Interviewer: Which surface of the target does this antibody cover?

Designer: A stretch of beta strands and adjoining loops on a DUF1822 family protein from Cyanophyceae, where exposed backbone lies among hydrophobic and charged side chains. The structures here are modeled, so every effect on binding is a prediction.

Interviewer: The target sequence is: MILVVAFTPENDKEMNMLVEVRPTSGQIYLPPNLQLMALDEEGAVLMEAQTRSSNNFIQLQFSGFPGECFTVKVALGNISVSENFVI

The starting antibody Fv is: VH: EVQLQQSGTVLARPGTSVKMSCKASGYTFTAYEMHWVKQRPGQGLEWIGSIQPGKGRTNYKQKFKGKAKLTAVTSASTAYMEVNSLTNEDSAVYYCTRPSDQPDLGYWGQGTLVTVSA VL: DIQMTQTTSSLSASLGDRVTIGCRASQDISSQLNWYQQKPDGAVRLLIYYANYLESGVPSRFSGSGSGTHFSLTISNLEQEDIGTYFCHQHLFNRVTFGSGTKLEIK

The predicted pose of the binder on its target:
């Protein structure tokens, strides 16, 4: 699976984040019940997406201010991977 | 099963306000944005804005800033929209809608009809 | 802002026909385009996401195509229940826009 995180300015004060999970080359679909979450500094869920039976990708779009932190978590069953980001 | 149940028809007078509700069930309410869409009679769909219920962060289309107010009560899994200073231009059906798991609007409420008349 | 243009406001067709509804974006949106059906009673449902993926429960006679700035929705073997208004839509953070809609009538 490929995790994509992109940052773009919305205006002088806000940043837009796009967080996406896609299959690796040669695969069409993500596994079902794959969970993608964005978490705040306190560990609370800001936003989530979950694959159904045949998703080609899942994606989160949200905004925040420079200096704020968030965590991206990708989970499937008992396995999860997390990555921390500063906006 | 994801469901969005909206409040009933409103008959209102010009200059007043209306607050409508969208009760969500079948998912983690705070984990998904709630969007609101306006449709005047015989016209297309127009995005009003969105709310991130957990943090209360809102985004509005410019023409609706100060006109519409989006709120949420997380303990009740309910989003609200208040439209103030009603005029005939505010007579419309208002939908709440939630993204699926992509940048779309995969789940829709049944709509709330607001009629503003003297 | 990204403008979504549906130049055909209404379309009249016969049962069993193949109809195509167009949508044009003012800038390249890759395949990030969705199609919705609004029934005459006002109910709205997602038909197609990401230009050409069929939403669960939507009949296979609906299909989507296109990328970049030009997109189309095709309905094969038109049925009476397909009466309604069809909207294209794009969603980019605070820049959510719909096309003006194409009303489909059965003659």
């Amino acid at each position: 699976m490929i995790l994509v995180v992109a940052f773009t300015p919305e205006n002088d004060k806000e940043m837009n984040m796009l967080v996406e999970v896609r299959p690796t080359s040669g695969q069409i679909y993500l596994p079902p019940n794959l969970q993608l979450m964005a978490l705040d500094e306190e560990g609370a869920v800001l936003m989530e997406a979950q694959t159904r039976s045949s998703n080609n990708f899942i994606q989160l779009q949200f905004s925040g201010f420079p200096g704020e932190c968030f965590t991206v978590k990708v989970a499937l069953g008992n396995i999860s991977v997390s990555e921390n980001f500063v906006i | 099963e994801v469901q969005l149940q909206q409040s009933g028809t409103v008959l209102a007078r010009p200059g007043t306000s209306v607050k409508m509700s969208c009760k969500a069930s079948g998912y983690t309410f705070t984990a998904y944005e709630m969007h609101w869409v306006k449709q005047r009679p015989g016209q297309g769909l127009e995005w009003i804005g969105s709310i991130q219920p957990g943090k209360g962060r809102t985004n509005y289309k410019q023409k609706f800033k100060g006109k519409a107010k989006l709120t949420a009560v997380t303990s009740a899994s309910t989003a609200y929209m208040e439209v103030n200073s009603l005029t005939n231009e505010d007579s419309a059906v208002y939908y709440c809608t939630r993204p699926s798991d992509q940048p779309d609007l995969g789940y829709w409420g049944q709509g709330t009809l607001v009629t503003v008349s003297a | 802002d990204i403008q979504m243009t549906q130049t055909t406001s209404s379309l009249s067709a016969s049962l069993g026909d193949r109809v195509t509804i167009g949508c044009r974006a003012s800038q390249d949106i890759s395949s990030q385009l969705n199609w919705y059906q609004q029934k005459p009673d006002g109910a709205v449902r997602l038909l197609i996401y990401y230009a050409n993926y069929l939403e669960s429960g939507v009949p296979s006679r609906f299909s989507g195509s296109g990328s970049g700035t030009h997109f189309s929705l095709t309905i094969s073997n038109l049925e009476q229940e397909d009466i309604g208004t069809y909207f294209c839509h794009q969603h980019l953070f605070n820049r959510v826009t719909f096309g003006s809609g194409t009303k489909l009538e059965i003659k």

How do we tell their residues apart?

Designer: Antibody residues are marked heavy or light, and unmarked residues belong to the target. Numbering is sequential along each chain. Each design is made from, and compared with, the best so far, called the template.

Interviewer: What happens with heavy Y32->D / light E55->D?

Designer: Predicted affinity is lower. Heavy Y32, in CDR-H1, rests against E48, whereas aspartate hardly reaches it and brings a like charge nearby. Light D55 keeps the salt bridge to R52. Losing the ring may be the cost, though the changes are not separated.

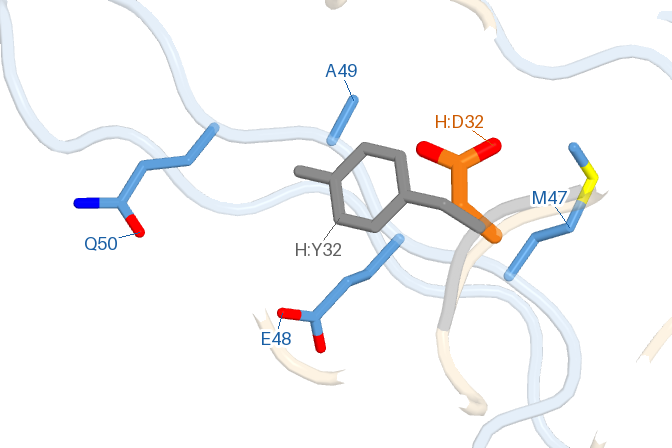
Heavy Y32->D near M47, E48 and A49, with the old side chain gray, the new one orange and target residues blue. Dashes in these pictures mark polar contacts in a single prediction; the discussion ignores those that don't recur across predictions.

Interviewer: And heavy Y32->F / heavy P103->L?

Designer: A large predicted loss. Phenylalanine removes the hydroxyl from the ring beside E48, while leucine replaces a CDR-H3 proline lying against F57 and Q59. The loop may change shape, but this design cannot be placed reliably, so its contacts are unknown.

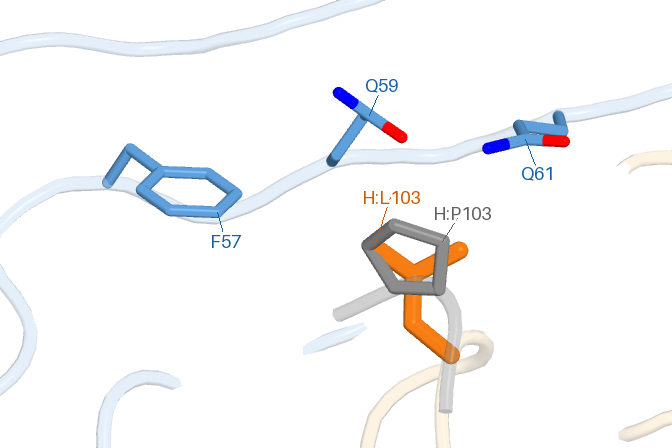
Heavy P103->L with target F57, Q59 and Q61.

Interviewer: What about heavy A31->R / heavy R57->L?

Designer: Predicted affinity is about the same. Heavy R31 keeps the backbone hydrogen bond to E48, adds a salt bridge to it and touches V45. In CDR-H2, heavy L57 gives up arginine's bonds to E68 and the S63 backbone. These effects may cancel, and the template stays.

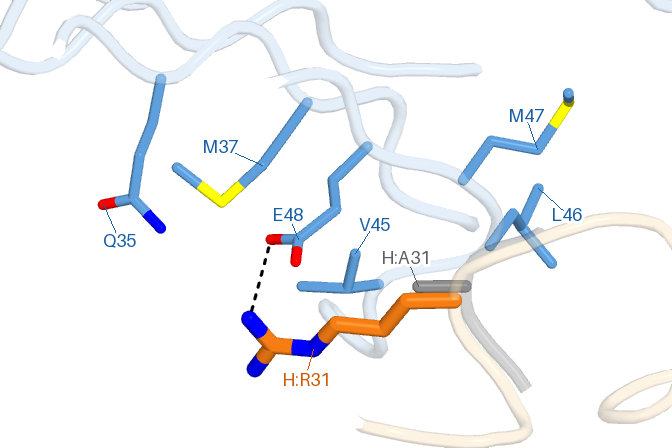
Heavy A31->R with target V45, L46, M47 and E48.

Interviewer: How does heavy D101->K / light R95->E fare?

Designer: It is predicted to bind far more weakly. In the template, heavy D101 pairs with R52 and light R95 with E10. Reversing both charges plausibly turns attraction into repulsion, although there is no dependable structure to show it.

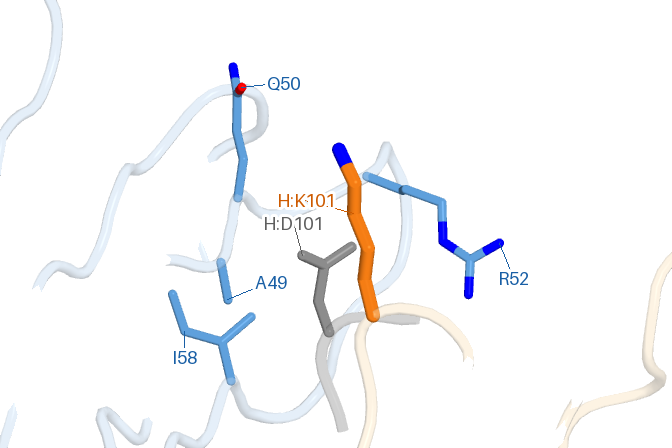
Heavy D101->K with target A49, Q50, R52 and I58.

Interviewer: And heavy N59->I / light Y50->R?

Designer: The pair is predicted to be harmful. Heavy position 59 only grazes S63 with either side chain. Light R50, in CDR-L2, still touches F57 and gains a salt bridge to E20, while heavy P103 loses contact with F57. Perhaps the new charge pair cannot make up for poorer packing around that ring.

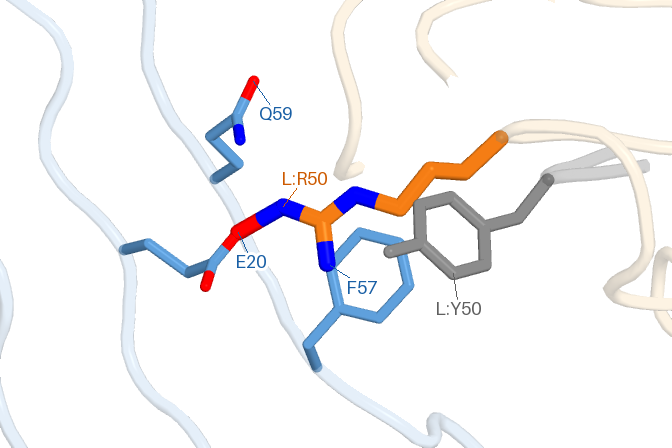
Light Y50->R with target E20, F57 and Q59.

Interviewer: What does heavy D104->A do?

Designer: It is predicted to be harmless, with no gain to carry forward. Neither side chain at this CDR-H3 position holds a stable target contact. Elsewhere, heavy D101 trades A49 and Q50 for N55, apparently at little net cost.

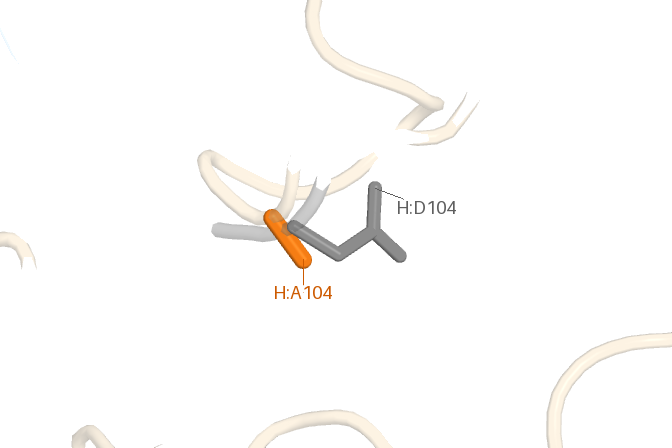
Heavy D104->A, with no target residue close enough to draw.

Interviewer: And light Q32->Y?

Designer: A predicted gain, and this becomes the template. The CDR-L1 glutamine has no lasting contact, whereas tyrosine lies against Q59 and hydrogen-bonds to it. Its longer reach and polar tip seem to put an idle position to work.

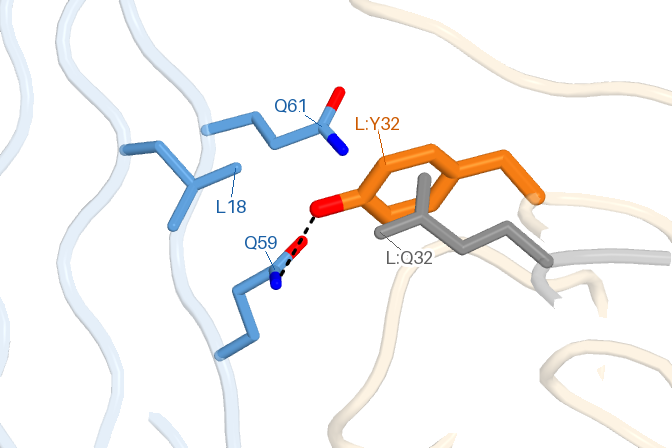
Light Q32->Y with target L18, Q59 and Q61.

Interviewer: What comes of heavy D101->G?

Designer: The design is predicted to bind more weakly. The backbone bond to Q59 survives, but glycine loses the R52 salt bridge, the bond to the Q50 backbone, and packing against A49, Q50 and I58. As a lone change, it indicates that the aspartate matters, though added flexibility may also hurt.

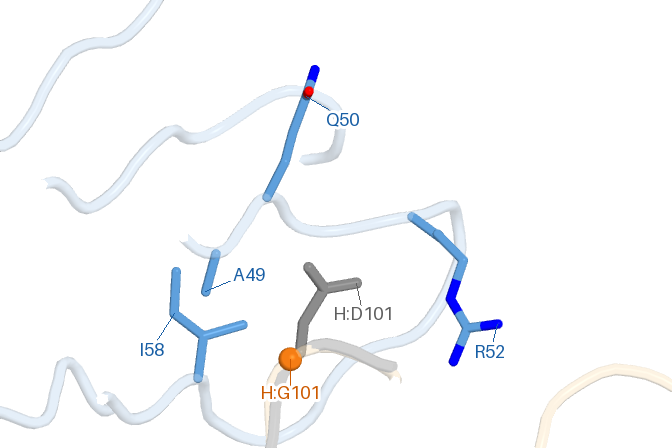
Heavy D101->G with target A49, Q50, R52 and I58.

Interviewer: How about light Y49->H?

Designer: Predicted binding is essentially unchanged, so tyrosine stays. At this framework position, histidine keeps a hydrogen bond to N56 but loses the bond to its backbone and the contact with F57. Light Y32 picks up E20 and F57, which may compensate.

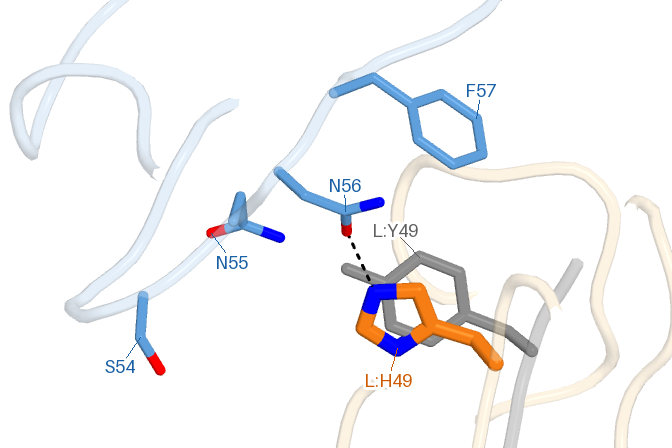
Light Y49->H with target N55, N56 and F57.

Interviewer: And light Y50->R / light R95->G?

Designer: Predicted affinity is much lower. The changes remove an aromatic neighbor of F57 and the CDR-L3 charge that pairs with E10. No trustworthy arrangement emerges, so new contacts cannot explain the result, and either change could contribute.

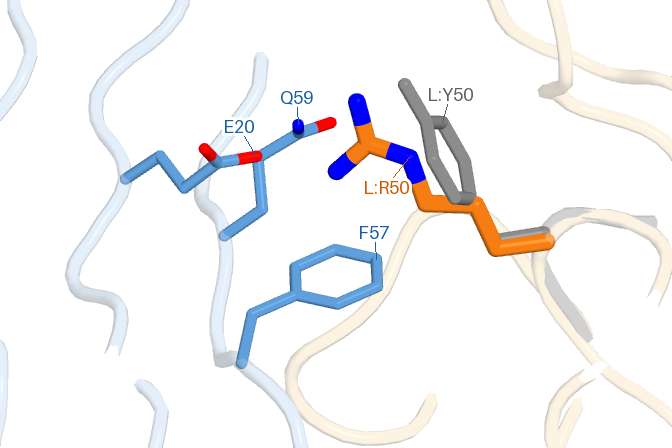
Light Y50->R laid onto the earlier design's pose, with target E20, F57 and Q59.

Interviewer: What happens with heavy E33->Q / heavy P103->N?

Designer: This design is predicted to bind more tightly, and both changes enter the template. Heavy Q33 keeps glutamate's contact with M47 and adds a hydrogen bond to the Q61 backbone. Heavy N103 touches Q59 and Q61, where proline touches F57 and Q59. Neutral amides, which both donate and accept hydrogen bonds, may suit this polar strand, but neither change earns the credit alone.

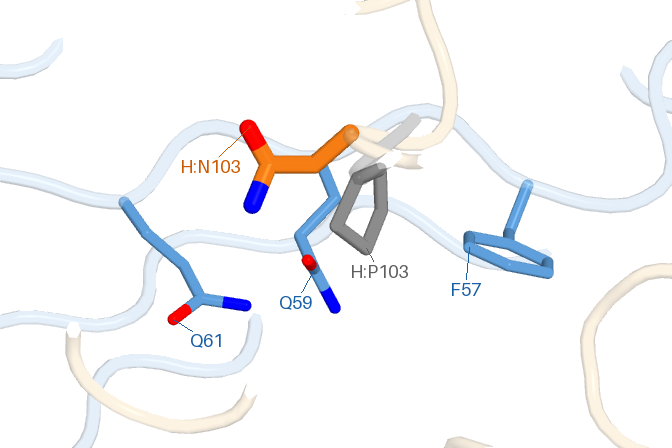
Heavy P103->N with target F57, Q59 and Q61.

Interviewer: And heavy A31->F / light Y32->F?

Designer: There is no clear predicted gain or loss, and neither is kept. Heavy F31 adds contact with V45 while retaining E48. Light Y32, which in this template hydrogen-bonds to E20, loses that bond with its hydroxyl, and the phenylalanine meets L18 instead. New packing may offset the lost bond.

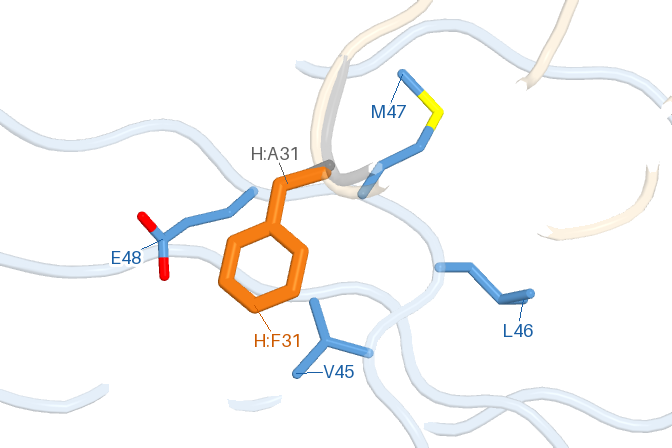
Heavy A31->F with target V45, L46, M47 and E48.

Interviewer: What about heavy Q33->N / heavy D101->Q?

Designer: Together they are predicted to be very harmful. The shorter heavy N33 scarcely reaches M47 or Q61. Heavy Q101 touches R52 and bonds to N55, but loses the salt bridge and the bonds to the Q50 and Q59 backbones. Reach at one position and charge at the other probably matter, even between similar residues.

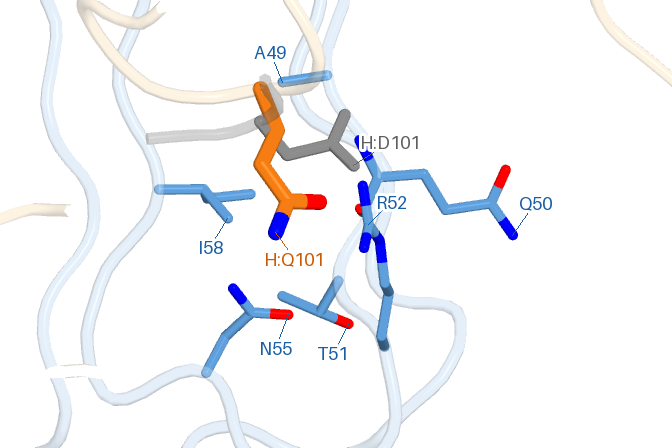
Heavy D101->Q with target Q50, R52, N55 and I58.

Interviewer: How does heavy Y32->L / light Y53->D fare?

Designer: The predicted loss is large. Heavy L32 only brushes E48, and light D53 barely meets the loop where tyrosine rests on N56 and F57. Heavy D101 also slips from A49 and Q50. The smaller side chains seem unable to cover what the rings do, though their separate costs are unknown.

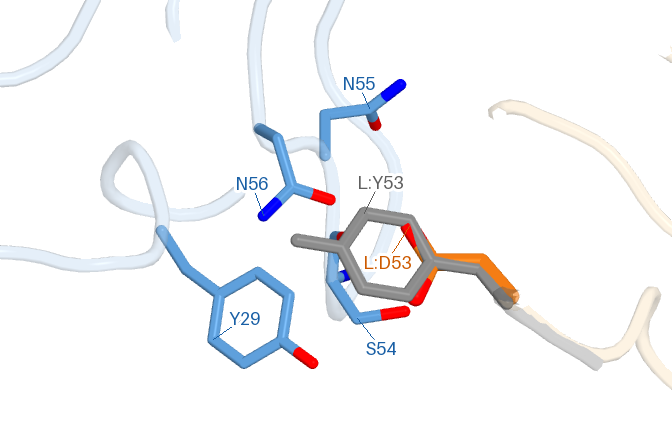
Light Y53->D, with the old binder laid onto the new pose, near target Y29, S54, N55 and N56.

Interviewer: And heavy A31->F / heavy Q102->W?

Designer: Predicted affinity is lower. Heavy F31 again adds V45, and heavy W102 lies against F57 as glutamine does, so the contacts do not explain the loss. Since heavy F31 also appears in a neutral pair, tryptophan's bulk in CDR-H3 is a suspect, but only by inference.

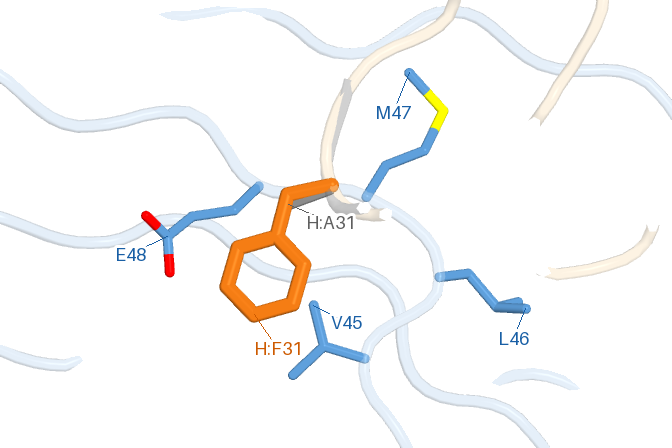
Heavy A31->F with target V45, L46, M47 and E48.

Interviewer: What comes of heavy A31->L / heavy G54->Q?

Designer: The pair is predicted to be helpful and joins the template. Heavy L31 reaches V45 while preserving alanine's backbone bond to E48. Heavy Q54, in CDR-H2, settles against L46, where glycine has no stable contact. Covering more of this hydrophobic stretch probably helps, though neither change is isolated.

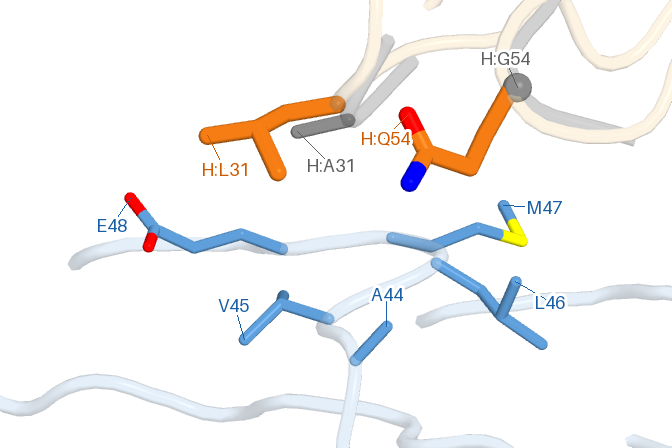
Heavy A31->L / heavy G54->Q with target V45, L46, M47 and E48.

Interviewer: Which design is best overall?

Designer: That one, which is predicted to bind far more tightly than the start and has a confidently modeled interface. It carries heavy A31->L / heavy E33->Q / heavy G54->Q / heavy P103->N / light Q32->Y.

Its sequence is: VH: EVQLQQSGTVLARPGTSVKMSCKASGYTFTLYQMHWVKQRPGQGLEWIGSIQPQKGRTNYKQKFKGKAKLTAVTSASTAYMEVNSLTNEDSAVYYCTRPSDQNDLGYWGQGTLVTVSA VL: DIQMTQTTSSLSASLGDRVTIGCRASQDISSYLNWYQQKPDGAVRLLIYYANYLESGVPSRFSGSGSGTHFSLTISNLEQEDIGTYFCHQHLFNRVTFGSGTKLEIK

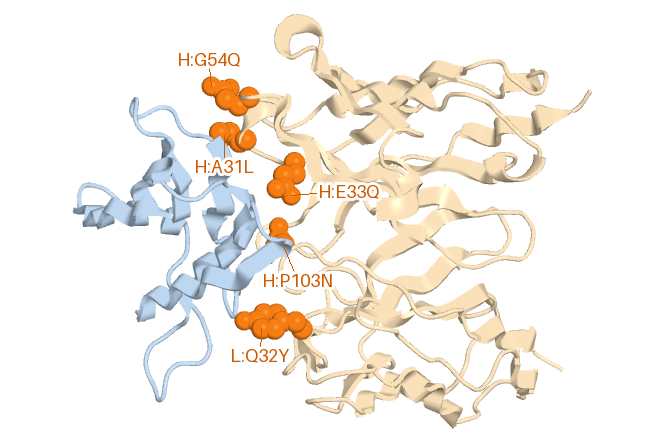
The final complex, with the target pale blue, the binder pale orange and side chains that differ from the start as orange spheres.

Interviewer: So what does this target want from a binder?

Designer: The predictions favor an aspartate at heavy 101, pairing with R52 and bonding to the target's backbone, and neutral amides at heavy 33 and 103 beside Q61. They also favor covering V45 and L46, here with heavy L31 and heavy Q54 together.

Aromatic rings supply much of the remaining contact: heavy Y32 on E48, light Y50 and light Y53 around F57, light Y32 near E20 and Q59, and light F93, which is never varied, on L18. Heavy 104 and light 49 tolerate the replacements tried.

The predictions argue against stripping the side chain from heavy D101. On the less direct evidence of paired changes, they also discourage reversing charges that face R52 and E10, shortening heavy Q33, putting leucine at heavy 103 or tryptophan at heavy 102, and trading interface tyrosines for nonaromatic residues, even when a new salt bridge appears.